Engineer: The binder covers a surface of strands and loops, rich in aromatic side chains, on a eukaryotic endo-1,4-beta-xylanase.

The target sequence is: MVGFTPVALAALAATGALAFPAGNATELEKRQTTPNSEGWHDGYYYSWWSDGGAQATYTNLEGGTYEISWGDGGNLVGGKGWNPGLNARAIHFEGVYQPNGNSYLAVYGWTRNPLVEYYIVENFGTYDPSSGATDLGTVECDGSIYRLGKTTRVNAPSIDGTQTFDQYWSVRQDKRTSGTVQTGCHFDAWARAGLNVNGDHYYQIVATEGYFSSGYARITVADVG

The starting minibinder is: QFSDEEREKLREMMEYFRRRNNGGDDDADEEMEELMEEMLEESDDGISFDEVIWLFIQRFRRR

Structure prediction before any mutation:
């Protein structure tokens, strides 16, 4: 396993668009979106999802590193981390984050019972998503103020198919591309605001999301707790 | 007020969602048109282009 991971090779094999006619392989590769998948790579859990509306590539790199390049349109979310998540984990992240338009760099995850999609947003493109959410106040975590919010999605895609579920938001007001996130600070704040944080964790990743935008990210994550 | 470029991008977004509905949800298409009309009217009141995009992705995205 050292120096080779099945998930990394699977991601390179997913670029197996190289098996297309030789004369057009590079152009088809550049235009093809990496197929959706999730699993383990080099000791980290990853999730990659795209709606197919934009050309987007996701690549698992060594350790806790991933890379995404995406073009205009559509929606995509991808990154590396852990499964299951924890209410309290010390997550270090660092790298390159270069959105052009709507995007998040976030600790992103899901729970079940209740079904919740949550975001601890460390950086974003042009729109702060807490501005559109139900205002739940603020919290200070890891040297910055975060705006807390809740939204509800109705008959929307989830880890359990089409469902109605809440989204929890904590949005850092001082954008950064590296640092340590004490997730417990945010989960405790959501609980104090009356949100149910006792769900069963599925994955918890440091994700790059884009929607109707373009960009590039290469992010390295680690549990430092 | 949204610029000509911004209005064109909004039209592209609307078409993107229509294609994903594939004619199977006329009520959703009508709701999208009504919301877009409202957002274009409210652009004088400070709703931003990016907020409109966010509202549409939150409300109409399907997998």
């Amino acid at each position: 396993m050292v120096g080779f991971t099945p998930v990394a090779l699977a991601a390179l094999a997913a670029t197996g668009a190289l098996a297309f006619p030789a004369g057009n392989a590079t152009e088809l590769e550049k235009r093809q979106t990496t197929p959706n998948s999730e699993g383990w790579h080099d000791g980290y859990y990853y999730s990659w999802w795209s709606d197919g509306g934009a050309q987007a590539t996701y690549t698992n790199l060594e350790g806790g590193t991933y890379e995404i390049s995406w073009g205009d349109g559509g929606n995509l979310v991808g990154g590396k981390g852990w499964n299951p998540g924890l209410n309290a984990r010390a997550i270090h992240f660092e790298g390159v984050y270069q959105p052009n338009g709507n995007s998040y760099l976030a600790v992103y995850g899901w729970t079940r019972n209740p079904l919740v999609e949550y975001y601890i947003v460390e950086n974003f493109g042009t729109y702060d998503p807490s501005s559109g959410a139900t205002d739940l106040g603020t919290v200070e975590c890891d040297g910055s103020i975060y705006r807390l919010g809740k939204t509800t999605r109705v008959n929307a895609p989830s880890i359990d198919g089409t469902q109605t579920f809440d989204q929890y938001w904590s949005v850092r007001q001082d954008k950064r591309t590296s640092g340590t996130v004490q997730t417990g600070c945010h989960f405790d704040a959501w609980a104090r605001a009356g949100l149910n944080v006792n769900g069963d964790h599925y994955y918890q990743i440091v994700a790059t999301e884009g929607y109707f935008s373009s960009g590039y990210a290469r992010i390295t994550v680690a549990d430092v707790g | 007020q949204f610029s000509d470029e911004e209005r064109e991008k909004l039209r592209e977004m609307m078409e993107y969602f229509r294609r994903r509905n594939n004619g199977g949800d006329d009520d959703a298409d009508e709701e999208m048109e009504e919301l877009m009309e409202e957002m274009l009217e409210e652009s004088d009141d400070g709703i931003s282009f990016d907020e409109v995009i966010w509202l549409f992705i939150q409300r109409f995205r399907r997998r």

Analyst: Its first and third helices and its tail meet that surface. All structures and outcomes here are computed, not measured. Each trial is compared with the parent, the best design so far.

Engineer: Does Met13Thr + Arg20Asn + Ser48Glu + Asp50Asn make a stronger partner? Binder Met13 touches target Phe212, Arg20 forms a salt bridge with target Asp51, and Ser48 has no steady contact. Asp50 hydrogen-bonds to target Thr126 and lies against Tyr127.

Analyst: No, a far weaker one is predicted, with no reliable pose. Losing contacts on both helices may be too much.

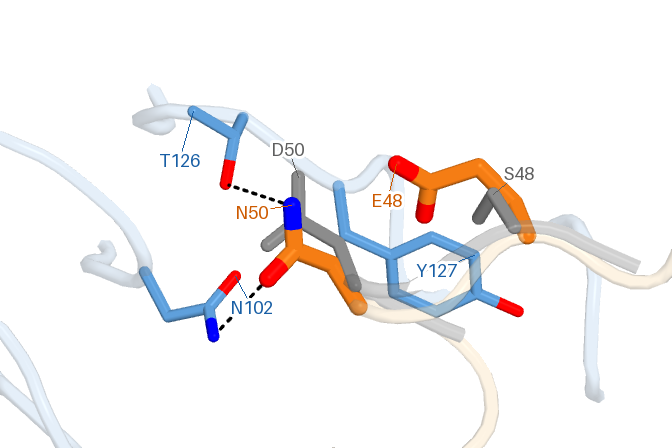
Asp50Asn and Ser48Glu near target Asn102, Thr126 and Tyr127, with old side chains gray, new ones orange and target residues blue. Each close-up shows one of several predicted models, with close polar atoms joined by dashes; a bond that most other predictions lack is treated as absent in the text.

Engineer: How does Tyr16His + Met32Gln + Glu42Ala + Arg61Lys affect recognition? Tyr16 hydrogen-bonds to target Asp51 and touches Gly53, Gly74 and Phe212. Arg61 contacts target Trp49, Asn75, Arg153 and Glu209. The others make no steady contact.

Analyst: Predicted recognition suffers, and the pose shifts. His16 loses the target's glycines, and Lys61 loses Trp49 and Asn75. No single replacement can be blamed.

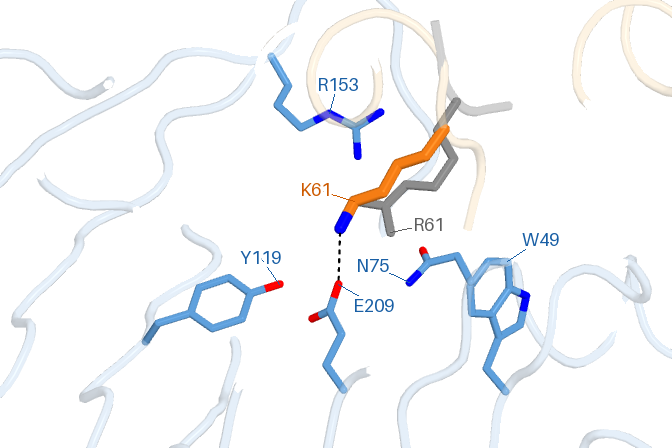
Arg61Lys among target Trp49, Asn75, Arg153 and Glu209.

Engineer: Would Asp50Val + Arg63Lys be a step backward? Asp50 meets target Thr126 and Tyr127, while the tail's Arg63 rests on target Trp49 and Pro157.

Analyst: Yes, predicted binding worsens greatly, leaving no trustworthy pose. Valine cannot make aspartate's side-chain hydrogen bond, though either replacement could be responsible.

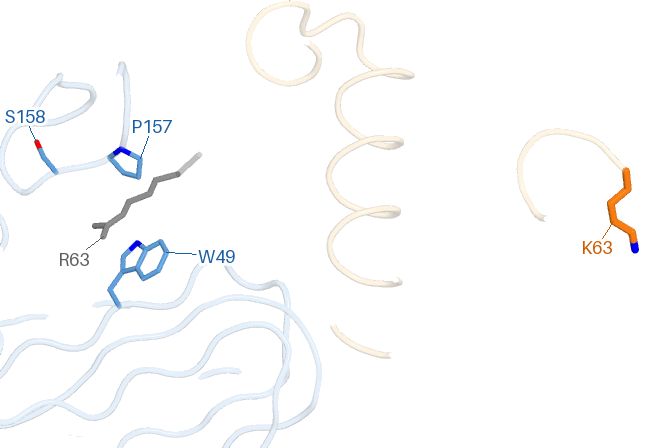
Arg63Lys, laid onto the parent's pose, near target Trp49 and Pro157.

Engineer: Up, down or flat after Tyr16His alone, replacing the first-helix ring beside target Asp51 and Phe212?

Analyst: Up, in the prediction, making this the parent. His16 keeps both partners and adds a hydrogen bond to the backbone of target Gly73, while binder Arg20 gains one to Gly52. The smaller polar ring probably fits this glycine-rich edge better.

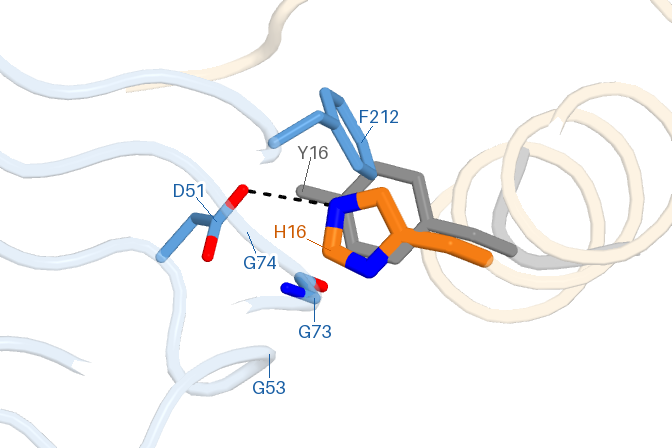
Tyr16His beside target Asp51, Gly73 and Phe212.

Engineer: Does Asp27Glu give the target a stronger partner? Asp27, in the second helix, has no steady target contact.

Analyst: No, an equivalent one is predicted, so the parent stays. Glu27 keeps the charge and also sits clear of the target.

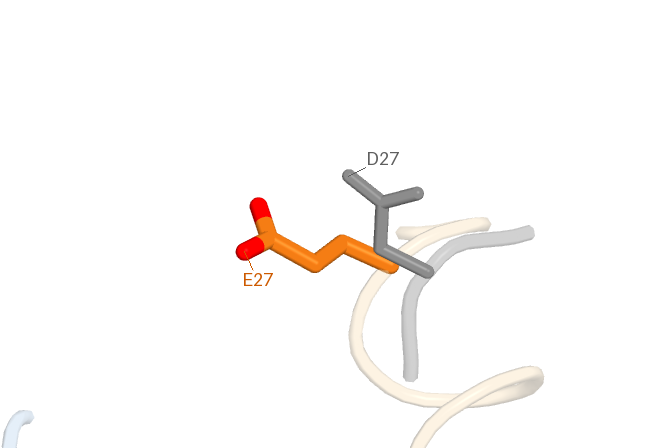
Asp27Glu, with no target residue close enough to draw.

Engineer: What does Phe17Met do to recognition? Phe17, in the first helix, leans on target Phe212.

Analyst: Modelled recognition suffers. Met17 still touches Phe212, but a flexible chain probably supports that ring less well than another ring does.

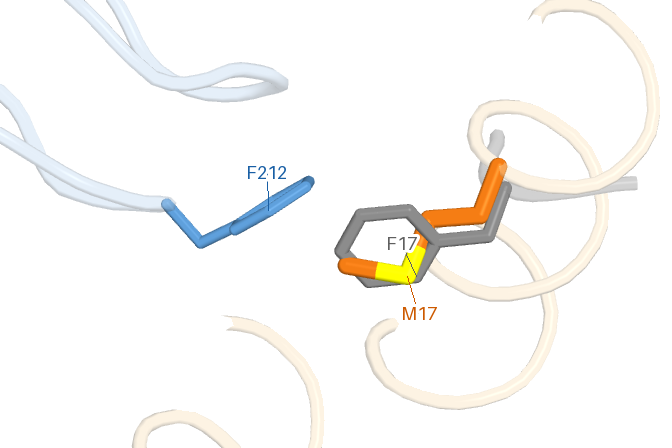
Phe17Met against target Phe212.

Engineer: Is Arg61Lys + Arg62Thr a step backward? Arg61 pairs with target Glu209 and contacts Trp49 and Asn75, but lies near positive Arg153. Arg62 only grazes the target.

Analyst: No, a predicted step forward, and both carry into the parent. Lys61 keeps the salt bridge and a backbone hydrogen bond to Arg153 without the close like-charge contact. Thr62 still only grazes. Reduced repulsion may help, though neither replacement is isolated.

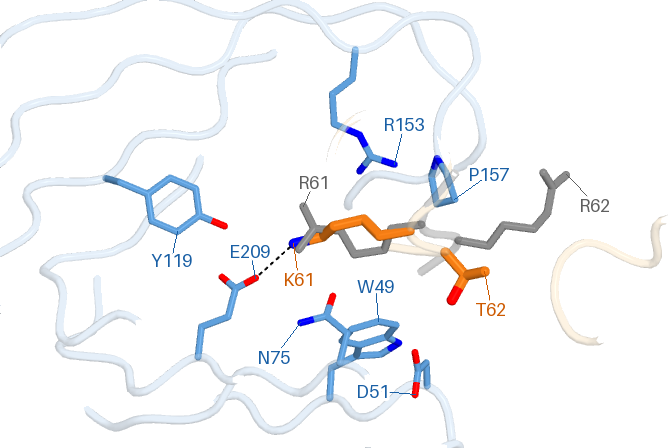
Arg61Lys and Arg62Thr near target Trp49, Arg153 and Glu209.

Engineer: Which way does binding go with Phe17Gly + Arg20Met? Phe17 touches target Phe212, and Arg20 hydrogen-bonds to the backbone of target Asp51 and Gly52.

Analyst: Sharply down, as computed. Gly17 loses contact, and Met20 merely rests against Asp51. Glycine removes packing and tends to loosen helices, so it is a plausible cause.

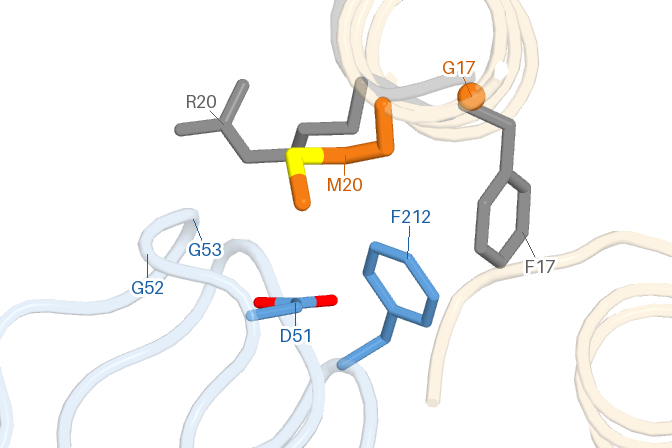
Phe17Gly and Arg20Met near target Asp51, Gly52 and Phe212.

Engineer: Is Glu51Leu + Arg63Phe a stronger partner? Binder Glu51 lies against target Tyr127. Arg63 touches target Trp49 and hydrogen-bonds to Arg153 and Tyr203.

Analyst: No, a weaker one is expected. Leu51 still meets Tyr127. Phe63 nestles among target Trp49, Trp110, Pro157 and Ser158 but loses the hydrogen bonds, which the added packing may not repay.

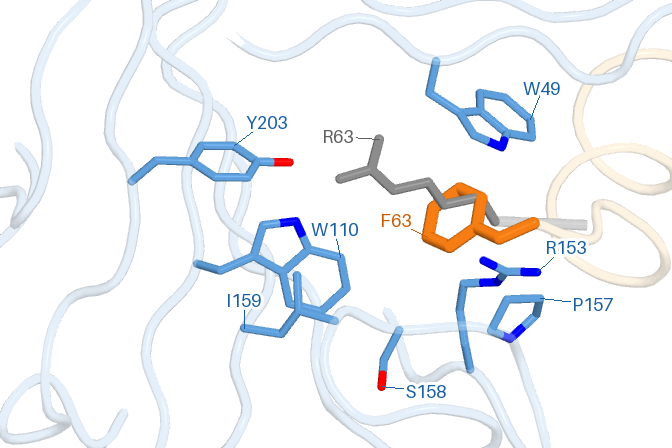
Arg63Phe among target Trp49, Trp110, Pro157 and Tyr203.

Engineer: How is recognition after Lys9Arg + Arg20Met + Asp50Phe + Phe60Leu? Lys9 now pairs with target Asp72, Arg20 binds target backbone, Asp50 meets Thr126 and Tyr127, and Phe60 brushes Arg153.

Analyst: Predicted recognition suffers badly, and the binder finds no dependable placement. A bulky ring may not suit Asp50's polar spot, but the other replacements cloud that inference.

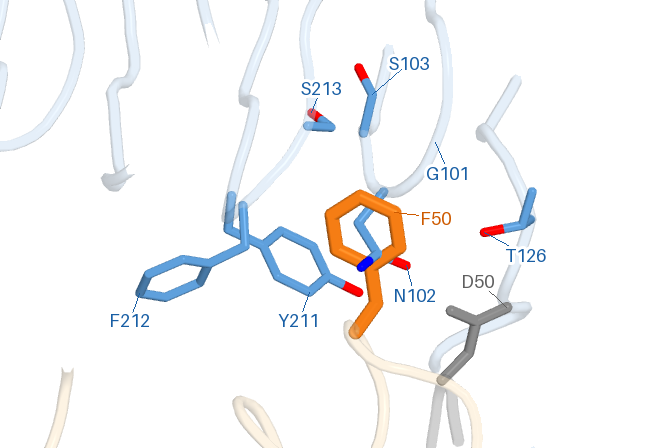
Asp50Phe, laid onto the parent's pose, near target Asn102, Thr126 and Tyr211.

Engineer: Would Glu51Tyr + Phe60Leu set the binder back? These third-helix residues touch target Tyr127 and, faintly, Arg153, respectively.

Analyst: Yes, predicted binding worsens greatly. Tyr51 keeps Tyr127, Leu60 has no steady contact, and binder Arg63 loses target Trp49 and Arg153. The tail may be displaced, though the local contacts hardly explain such a drop.

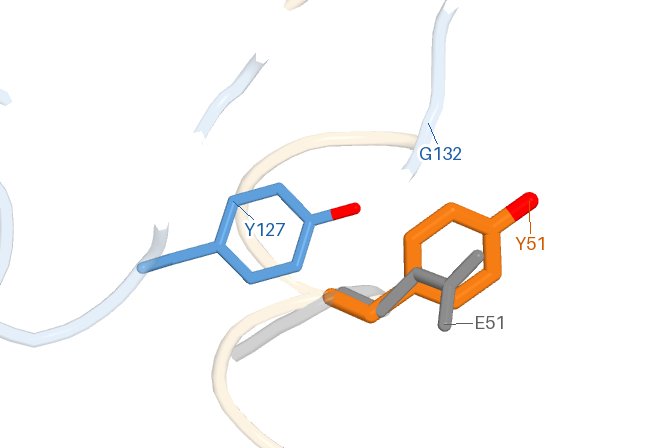
Glu51Tyr near target Tyr127 and Gly132.

Engineer: Up, down or flat after Gln58Asn? Gln58, in the third helix, hydrogen-bonds to target Gln167 and makes a backbone hydrogen bond with Arg153.

Analyst: The prediction is down. Asn58 keeps the backbone bond but loses Gln167, probably because it is one carbon too short.

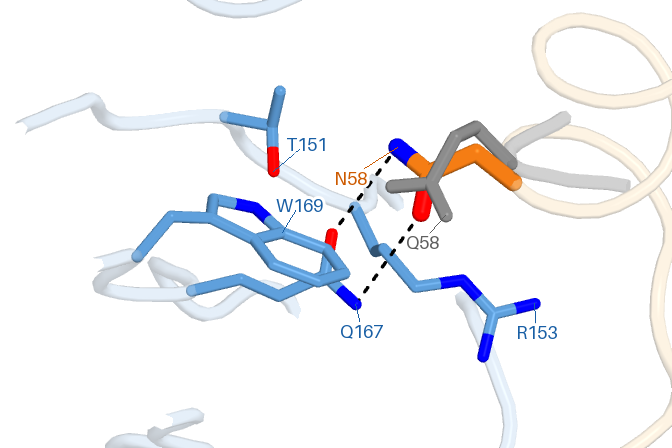
Gln58Asn near target Arg153 and Gln167.

Engineer: Does Lys9Ala + His16Asn + Arg20Ala + Asp50Ser make a stronger partner? The old residues bond to target Asp72, Asp51, Gly73, Gly52 and Thr126.

Analyst: No, a much weaker one is predicted, with no settled pose. The smaller side chains likely give up too many polar contacts together.

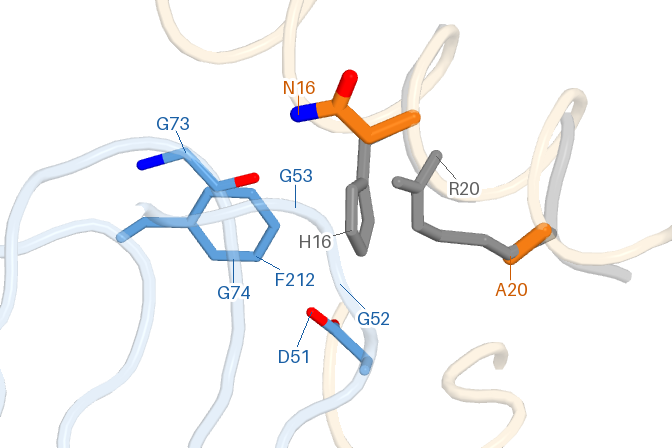
His16Asn and Arg20Ala, laid onto the parent's pose, near target Asp51, Gly73 and Phe212.

Engineer: What happens to recognition with Lys9Trp + His16Thr + Arg59Tyr + Lys61Phe? The lysines pair with target Asp72 and Glu209, His16 bonds to Asp51 and Gly73, and Arg59 has no steady contact.

Analyst: Modelled recognition falls steeply, and no credible pose emerges. Neutral rings cannot form those salt bridges, which may contribute.

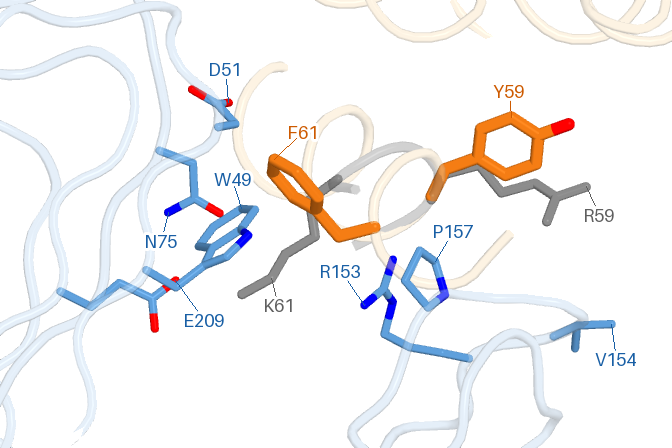
Lys61Phe and Arg59Tyr, laid onto the parent's pose, near target Trp49, Arg153 and Glu209.

Engineer: Would Arg20Leu + Ile57Val + Arg59Lys + Arg63His be a step backward? Arg20 binds target backbone, and Ile57 touches target Asn75, Tyr211 and Phe212. Arg59 is free, and Arg63 meets target Trp49, Arg153 and Tyr203.

Analyst: No, a predicted step forward, and all are kept. Leu20 rests on Asp51, Val57 retains both aromatic partners, and Lys59 skims Arg153. His63 hydrogen-bonds to target Tyr108 and makes a backbone bond with Trp49. Binder Trp54 regains target Tyr211, though His16 loses Gly73. Compact side chains may seat better, but the credit cannot be divided.

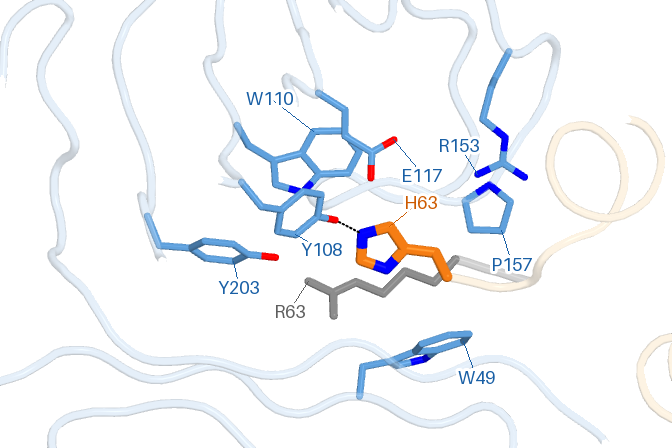
Arg63His near target Trp49, Tyr108 and Trp110.

Engineer: Which design is best overall?

Analyst: That last one, predicted to bind far better than the start: QFSDEEREKLREMMEHFRRLNNGGDDDADEEMEELMEEMLEESDDGISFDEVIWLFVQKFKTH

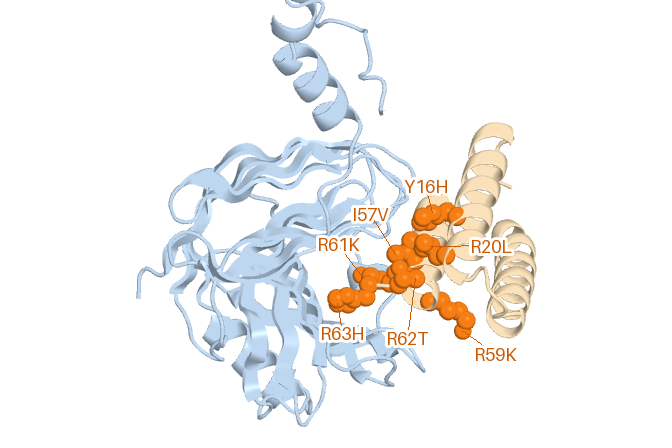
The final complex, target pale blue and binder pale orange, with side chains that differ from the start as orange spheres.

Engineer: What does this target want from a binder?

Analyst: The predictions favor a hydrophobic cluster around target Phe212, from binder Met13, Phe17, Ile53 and Val57, with a ring preferred at 17. Binder Trp54, never replaced, lies against target Tyr127 and Tyr211 and hydrogen-bonds to Tyr104.

Around that core, they favor binder His16 at target Asp51, Gln58 long enough to reach Gln167, and lysines at 9 and 61 facing Asp72 and Glu209. Binder position 20 tolerates leucine, and 63 accepts a hydrogen-bonding histidine.

They disfavor shortening Gln58 or losing Phe17's ring. More tentatively, they argue against replacing binder Asp50, Glu51 or Phe60: every such trial fares worse, though always with other replacements present.